# An antibody Fv against a restriction endonuclease

The target is a restriction endonuclease, or possibly one domain of it, from unclassified Eubacteriales.

Target sequence: MDGREFERFCAMLLQKNGFTKVQLTQASGDQGVDILAEKGGVQYAIQCKCYSSDLGNTPVQEVNAGRMIYGRHVGVVMTNRYFTRGAKEAAAQTNVLLWDRDTMKDFMRNI

Starting Fv: VH: QVQLQHSGGGLEQPGGSLRISCAASGFTLSSGFMSWVRQAPGKGLQWVSTISLKKNRIHYADSVRGRFTVSRDTSKNMVYLQMNSLRVEDTALYYCVKDEKGNDFWGQGTLVTVSS VL: DIQMTQSPATLSVSPGETVTLSCRASQSIFYNLAWYRHKAGQAPMILVSGAVNRASGAPARFSGSGYGTEFTLTITSLQSEDFAVYYCLQDLPAQLTFGQGTKVEVK

The predicted pose of the binder on its target:
């Protein structure tokens, strides 16, 4: 799967789940952020990962930095995979949410 | 140590009702998904229903919608399939399946036979 | 209603060979595809989720690929336990559909 293709899929999922102002960034992975979106007054910076293995802490750190660059309230890593303990620990110490495949399956109930 | 224990199978007549159940041990039914999947004799696998345990939302295959109902008892760590208006084509080995984080675990199955 | 078509229906091969099984969806299911191995007398075992994600406990010889409507499962160096029926499952929420299965049998 093309990484940009996965990002477009994630953007569509967000739109179907009540997020507004959903925008893909100019290039895949720009400043660790692929999607900008809003819901309920909260501004999100989102990194999308479509990998063959579970995600460690690196995407969490990247999106947290990118969140600050884009001036957003919350960072998110969205993935078709799952997160390691290290990723969960890193997210707990930052303002980053982890949306794994099980979370995405619940989002897909609206498409 | 993780187990899904089936109960409640058996023989019923067309138009009858039967409840089958799936008891979880070694884990709690608090997240992930529970599905019912069946296999009629000599046939392939057929999905019946899925419940999202965190959202408590249930979906059914078209062939059973309106006749089958999934429910759960969180205090007993159990999921049930109530089968009403049974038809001969509902005859199958019924599996409950716990899915979480891309891994699943299947019970051994319970046989439901619908015949006159 | 999404139909899943598996090919071939039957595959006769020798132990140690590499095989590729195919699954086609009647419309895009994105990456929402799982692969299962079903050995006689046992419950099905998940091999791949999300089209490409090898399941925990699945042997490394299994790999999945595809997106949209066309998907493959590759099994390198077939073992004795790999002679079984394989199912793909589209798991795009609301309506899930198994393919009809591919039987892999010893030549």
């Amino acid at each position: 799967m093309d990484g940009r293709e996965f990002e477009r899929f994630c953007a569509m999922l967000l739109q179907k789940n009540g997020f507004t102002k959903v925008q893909l960034t100019q290039a895949s992975g720009d400043q660790g952020v692929d999607i900008l979106a809003e819901k309920g007054g909260v501004q999100y910076a989102i990194q999308c990962k479509c990998y063959s293995s579970d995600l460690g802490n690196t995407p969490v750190q990247e999106v947290n930095a990118g969140r600050m660059i884009y001036g957003r309230h919350v960072g998110v890593v969205m993935t078709n995979r799952y997160f390691t303990r290290g990723a969960k620990e890193a997210a707990a110490q930052t303002n980053v949410l982890l949306w794994d495949r099980d979370t995405m399956k619940d989002f897909m109930r609206n498409i | 140590q993780v187990q899904l224990q089936h109960s409640g199978g058996g023989l019923e007549q067309p138009g009858g009702s039967l409840r089958i159940s799936c008891a979880a041990s070694g884990f709690t039914l608090s997240s992930g998904f529970m599905s019912w999947v069946r296999q009629a004799p000599g046939k392939g696998l057929q999905w019946v229903s899925t419940i999202s345990l965190k959202k408590n939302r249930i979906h059914y295959a078209d062939s059973v919608r309106g006749r089958f109902t999934v429910s759960r008892d969180t205090s007993k760590n159990m999921v049930y399939l109530q089968m009403n208006s049974l038809r001969v084509e509902d005859t199958a080995l019924y599996y409950c399946v716990k899915d979480e984080k891309g891994n699943d675990f299947w019970g051994q199955g319970t046989l439901v036979t619908v015949s006159s | 209603d999404i139909q899943m078509t598996q090919s071939p229906a039957t595959l006769s091969v020798s132990p140690g060979e590499t095989v590729t099984l195919s699954c086609r969806a009647s419309q895009s299911i994105f990456y929402n595809l799982a692969w299962y191995r079903h050995k006689a007398g046992q419950a099905p075992m998940i091999l791949v989720s999300g089209a490409v994600n090898r399941a925990s406990g699945a042997p490394a010889r299994f790999s999945g690929s595809g997106y949209g409507t066309e998907f493959t499962l590759t099994i390198t160096s077939l073992q004795s336990e790999d002679f079984a029926v394989y199912y793909c499952l589209q798991d795009l929420p609301a309506q899930l559909t198994f393919g009809q299965g591919t039987k892999v049998e010893v030549k």

The site combines hydrophobic target residues (F6, F9, M108), a charged helical stretch (R101, D102, K105, D106, R109) and loops carrying Y51, S52, D54, N80, R81 and Y82.

Binder residues are marked HC (heavy chain) or LC (light chain) and numbered sequentially along each chain; unmarked residues belong to the target. Every structure and outcome described here is computed, and none is measured. Each candidate is made from the best design so far, initially an Fv that cannot be placed confidently on the target.

## The first two light-chain loops

The first candidate changes F to G at LC position 30, in CDR-L1, and comes out behind in the prediction. Glycine removes an aromatic side chain and loosens the backbone, but neither design has a reliable pose, so contacts cannot explain the result.

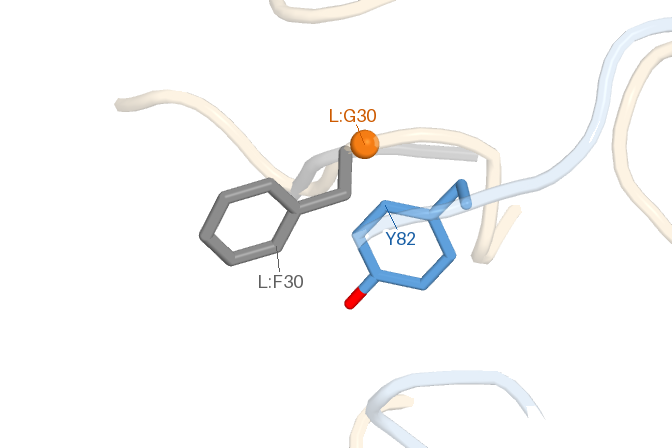
LC F to G at position 30 near target Y82, with the old binder laid onto the new pose, the old side chain gray, the new residue orange and the target blue. These views use one predicted model apiece and draw its polar contacts as dashes; the description keeps to bonds found in a majority of the models.

Pairing I to V at HC position 58, in CDR-H2, with F to D at LC position 30 decreases predicted affinity. One edit trims a methyl group and the other trades a ring for a charge. The placement stays uncertain, their effects cannot be separated, and neither is kept.

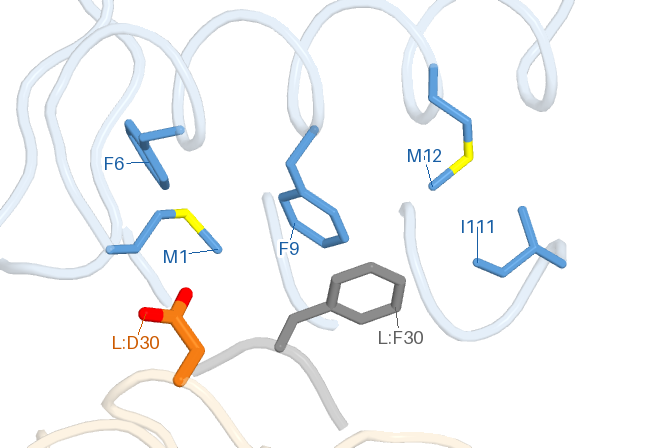
LC F to D at position 30, with target M1, F6, F9, M12 and I111.

With N to Q at LC position 32, in CDR-L1, predicted affinity increases greatly. The Fv now takes a definite pose, in which LC Q32 rests against M108. Glutamine keeps the amide and adds a methylene, and that extra reach may help seat the loop. This becomes the best design so far.

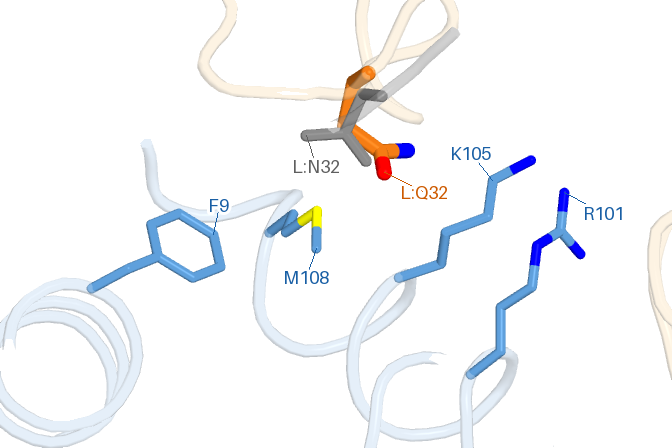
LC N to Q at position 32, with target F9, R101, K105 and M108.

Changing F to Y at LC position 30 is predicted to destabilize the complex severely. Phenylalanine lies against F9, M12 and I111, whereas tyrosine keeps only the first two. LC L92 also loses M108 and I111, although the HC G102 backbone gains a hydrogen bond to Y82. The hydroxyl probably suits this nonpolar patch poorly, and phenylalanine stays.

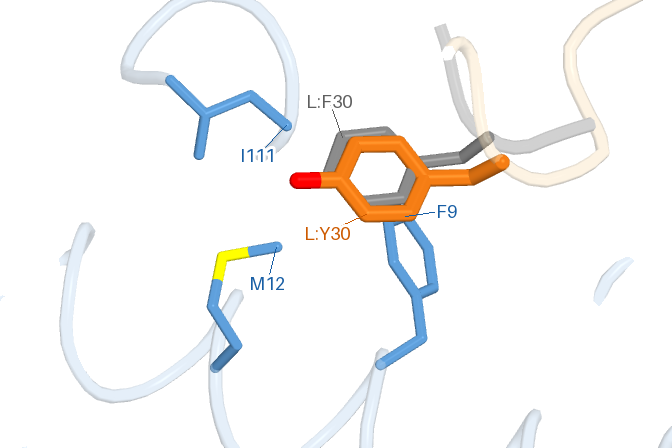
LC F to Y at position 30, with target F9, M12 and I111.

In CDR-L2, N to Y at LC position 53 leaves predicted affinity essentially unchanged. Asparagine donates or accepts a hydrogen bond with R81; tyrosine instead bonds to N80 and leans on target S52. The exchange appears even, and the edit is not carried forward.

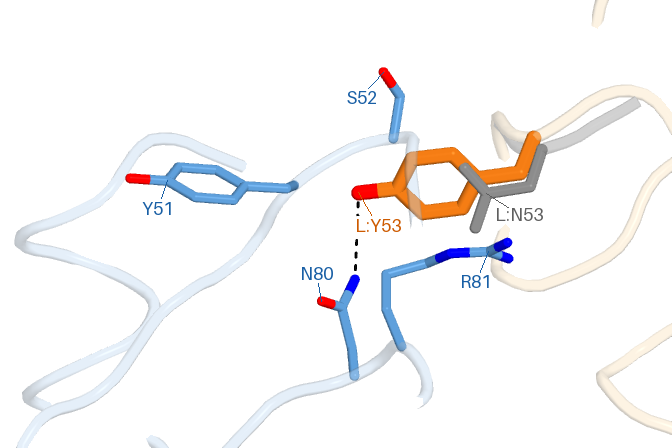
LC N to Y at position 53, with target Y51, S52, N80 and R81.

## The charged helix and its hydrophobic neighbors

A candidate with F to D at HC position 33, in CDR-H1, comes out far behind in the prediction. The ring covers D102 and K105, and with aspartate no reliable pose remains. A broad surface plausibly fits these side chains better than a small acid that D102 could repel.

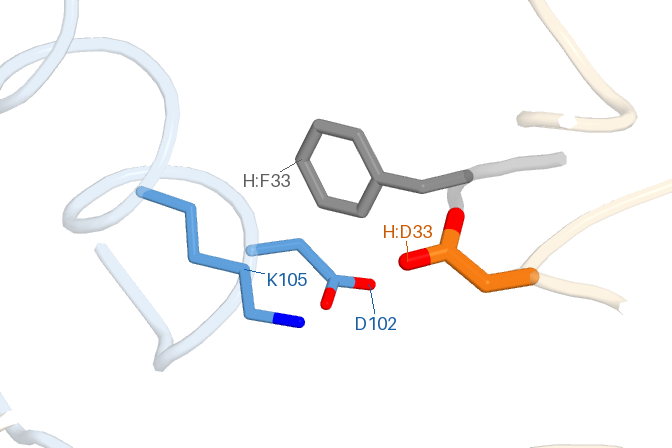
HC F to D at position 33, with target D102 and K105.

Y to N at LC position 31, in CDR-L1, decreases predicted affinity. Tyrosine spans M1, F6, F9, N80 and M108, while asparagine forms hydrogen bonds to N80 and the Y51 backbone. The pose shifts: LC F30 trades M12 for E5 and F6, LC Q32 bonds to target R101, and HC R57 loses its salt bridge with D106. The new bonds apparently fail to repay the lost packing, so tyrosine remains.

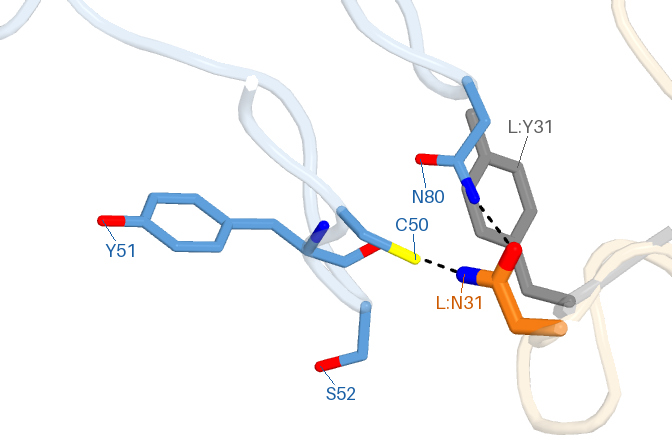
LC Y to N at position 31, with target C50, Y51, S52 and N80 and the old binder laid onto the new pose.

In CDR-L3, D to T at LC position 91 is predicted to destabilize the complex greatly. Aspartate forms a salt bridge with K105, which neutral threonine cannot do, and the candidate has no dependable placement. This suggests that the acid anchors the loop.

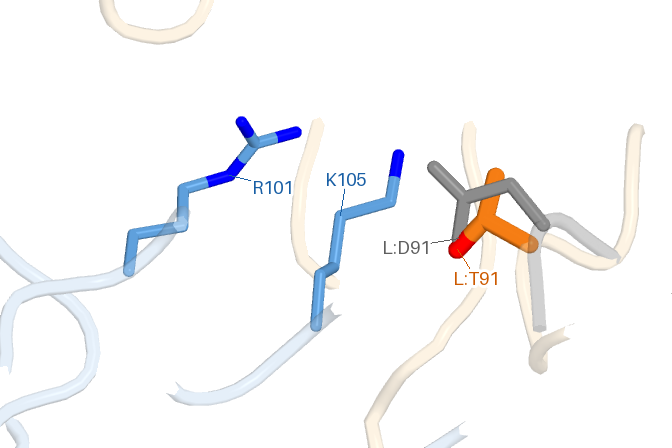
LC D to T at position 91, with target R101 and K105 and the variant laid onto the earlier pose.

The next candidate combines K to R at HC position 54, in CDR-H2, with N to Y at HC position 103, in CDR-H3, and falls far behind in the prediction. Neither original residue touches the target consistently, yet the pose becomes uncertain. The contacts offer no explanation, and both edits are dropped.

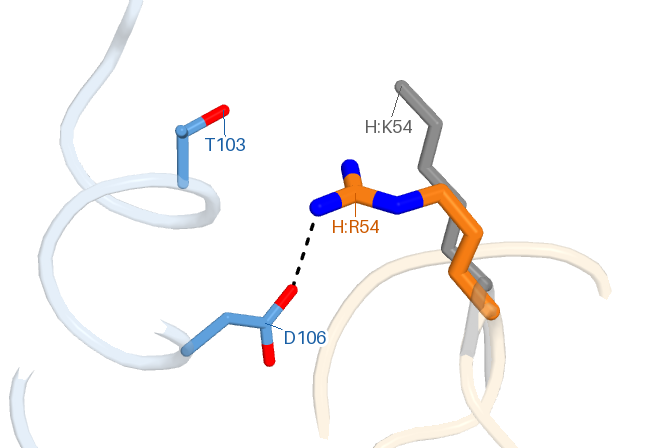
HC K to R at position 54, with target T103 and D106.

When R to N at HC position 57, in CDR-H2, accompanies Y to I at LC position 31, predicted affinity decreases sharply. Arginine pairs with D106 and lies along R109 despite their like charges; asparagine only grazes R109. Isoleucine retains M1 and N80 but gives up F6, F9 and M108. Nearby packing rearranges, with LC F30 and LC L92 both leaving I111. Either smaller side chain could be responsible, and neither is retained.

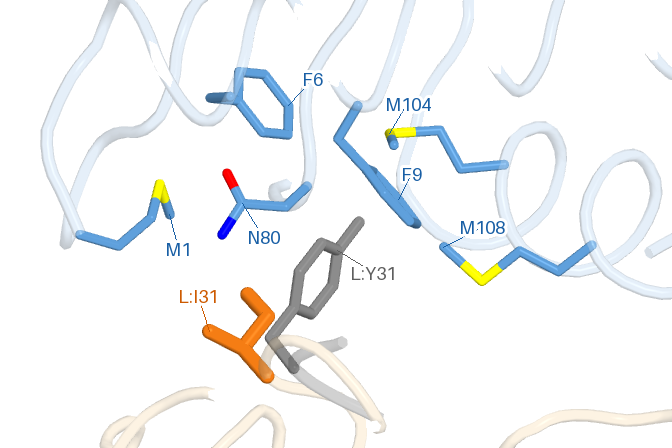
LC Y to I at position 31, with target M1, F6, F9, N80, M104 and M108.

## The third loop of each chain

K to R at HC position 101, in CDR-H3, is predicted to stabilize the complex. Both side chains rest on Y82, but arginine adds a salt bridge with D54. Its longer reach and broad guanidinium group probably let it serve both partners. The edit joins LC Q32 in the best design so far.

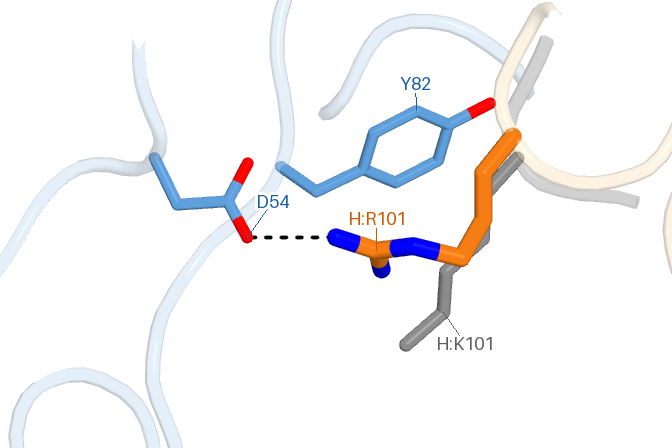
HC K to R at position 101, with target D54 and Y82.

With P to S at LC position 93, in CDR-L3, the candidate comes out ahead in the prediction and is carried forward. Proline presses against K105, M108 and R109, whereas serine merely brushes M108. In the shifted pose, HC F33 reaches D106, HC S52 hydrogen-bonds to it, and HC H59 bonds to the R109 backbone. Salt bridges from HC R57 to D106 and HC D99 to K105 disappear, as does the contact of LC F30 with M12. Removing the rigid proline may let the heavy chain settle differently against the helix.

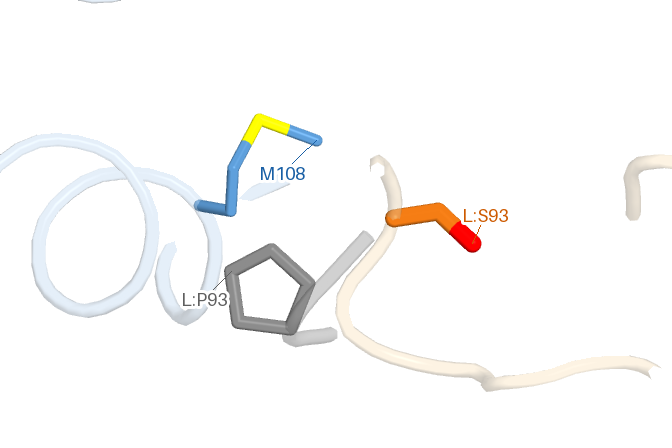
LC P to S at position 93, with target M108 and the old binder laid onto the new pose.

## Around target K105, D106 and R109

Changing F to N at HC position 33 decreases predicted affinity steeply. The ring now covers D102, K105 and D106, while asparagine scarcely reaches K105 and R109. The hydrogen bonds from HC S52 and HC H59 also vanish. Since a neutral replacement suffers too, lost aromatic surface is a likelier common cause than charge alone.

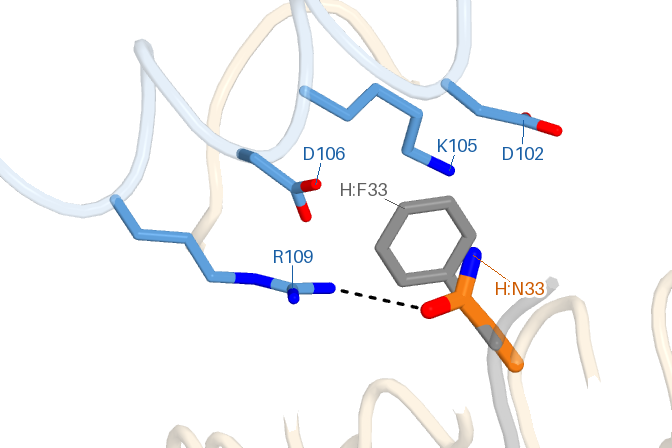
HC F to N at position 33, with target D102, K105, D106 and R109.

Together, S to F at LC position 28, in CDR-L1, and D to E at LC position 91 are predicted to destabilize the complex. Serine skims E5, and phenylalanine finds no lasting partner. Glutamate preserves the salt bridge that LC D91 now makes with target R101 but loses a backbone hydrogen bond to K105. HC D99 regains K105, while HC H59 loses its bond to R109. An unused ring or an overlong acid could explain the result; both are discarded.

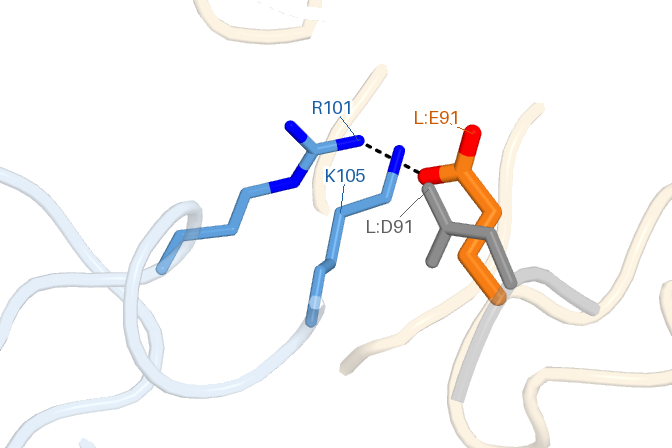
LC D to E at position 91, with target R101 and K105.

With K to L at HC position 55, in CDR-H2, and A to L at LC position 94, in CDR-L3, predicted affinity increases. HC L55 keeps lysine's contact with D106 and adds R109. LC L94 lies against K105 and R109, where alanine only grazes M108 and R109. Elsewhere, HC D99 pairs with K105 and LC Q32 engages N80, although HC R57 packing and the HC H59 hydrogen bond at R109 are lost. The leucines plausibly exploit the hydrocarbon stems of charged side chains. Both are kept, with their separate contributions unknown.

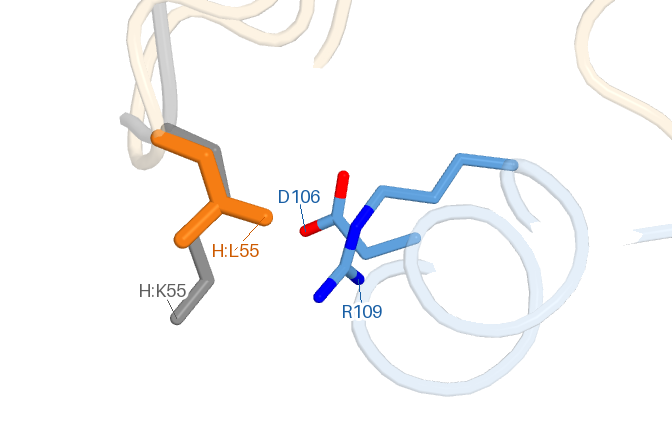
HC K to L at position 55, with target D106 and R109.

A candidate joining F to D at HC position 33 with D to Y at HC position 99, in CDR-H3, comes out far behind in the prediction. HC D33 forms a salt bridge with K105 in place of the ring's broad packing. HC D99 pairs with target R101 and K105, despite nearby D102, whereas tyrosine makes no steady contact. HC S52 also loses D106, and HC L55 and HC H59 leave R109. The relocated charge seems a poor substitute, though the two edits cannot be judged apart.

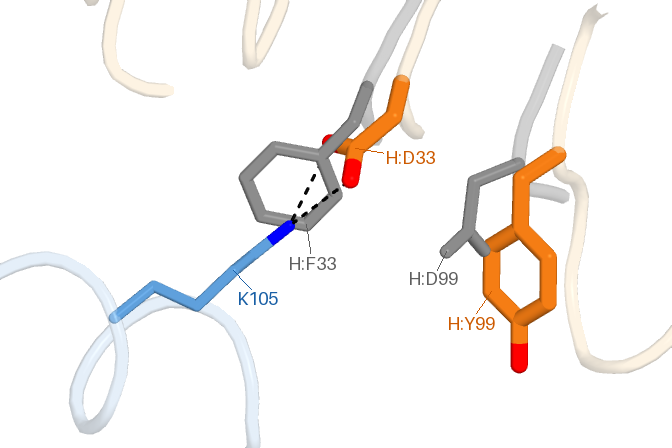
HC F to D at position 33 and D to Y at position 99, with target K105 and the old binder laid onto the new pose.

## The whole interface

The best design overall carries HC L55 and HC R101 with LC Q32, LC S93 and LC L94. It comes out far ahead of the start in the prediction, with a confidently modelled interface.

Final Fv: VH: QVQLQHSGGGLEQPGGSLRISCAASGFTLSSGFMSWVRQAPGKGLQWVSTISLKLNRIHYADSVRGRFTVSRDTSKNMVYLQMNSLRVEDTALYYCVKDERGNDFWGQGTLVTVSS VL: DIQMTQSPATLSVSPGETVTLSCRASQSIFYQLAWYRHKAGQAPMILVSGAVNRASGAPARFSGSGYGTEFTLTITSLQSEDFAVYYCLQDLSLQLTFGQGTKVEVK

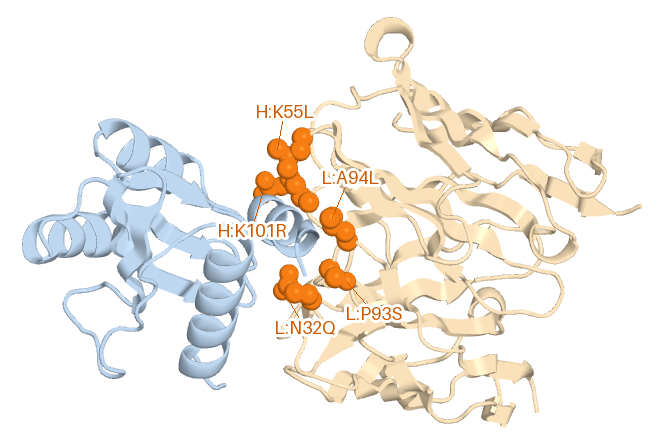
The final complex, with the target pale blue, the binder pale orange and the side chains that differ from the start as orange spheres.

On the target's hydrophobic side, the predictions favor aromatic and aliphatic cover: LC F30 against E5, F6, F9 and C50, LC Y31 against C50, Y51 and S52, and LC L92 on F9. At the target's loops, they favor long polar side chains, with LC Q32 hydrogen-bonding to N80 and HC R101 reaching D54 and Y82.

Along the charged helix, they favor packing as well as charge pairing. Aspartates at LC 91 and HC 99 engage target R101 and K105, HC S52 bonds to D106, and HC F33 covers D102, K105 and D106. Leucines at HC 55 and LC 94, favored as a pair, flank R109, and serine is preferred to proline at LC 93.

The predictions argue against small polar residues at HC 33, against glycine, aspartate or even tyrosine at LC 30, and against giving up the ring at LC 31 or the charge at LC 91.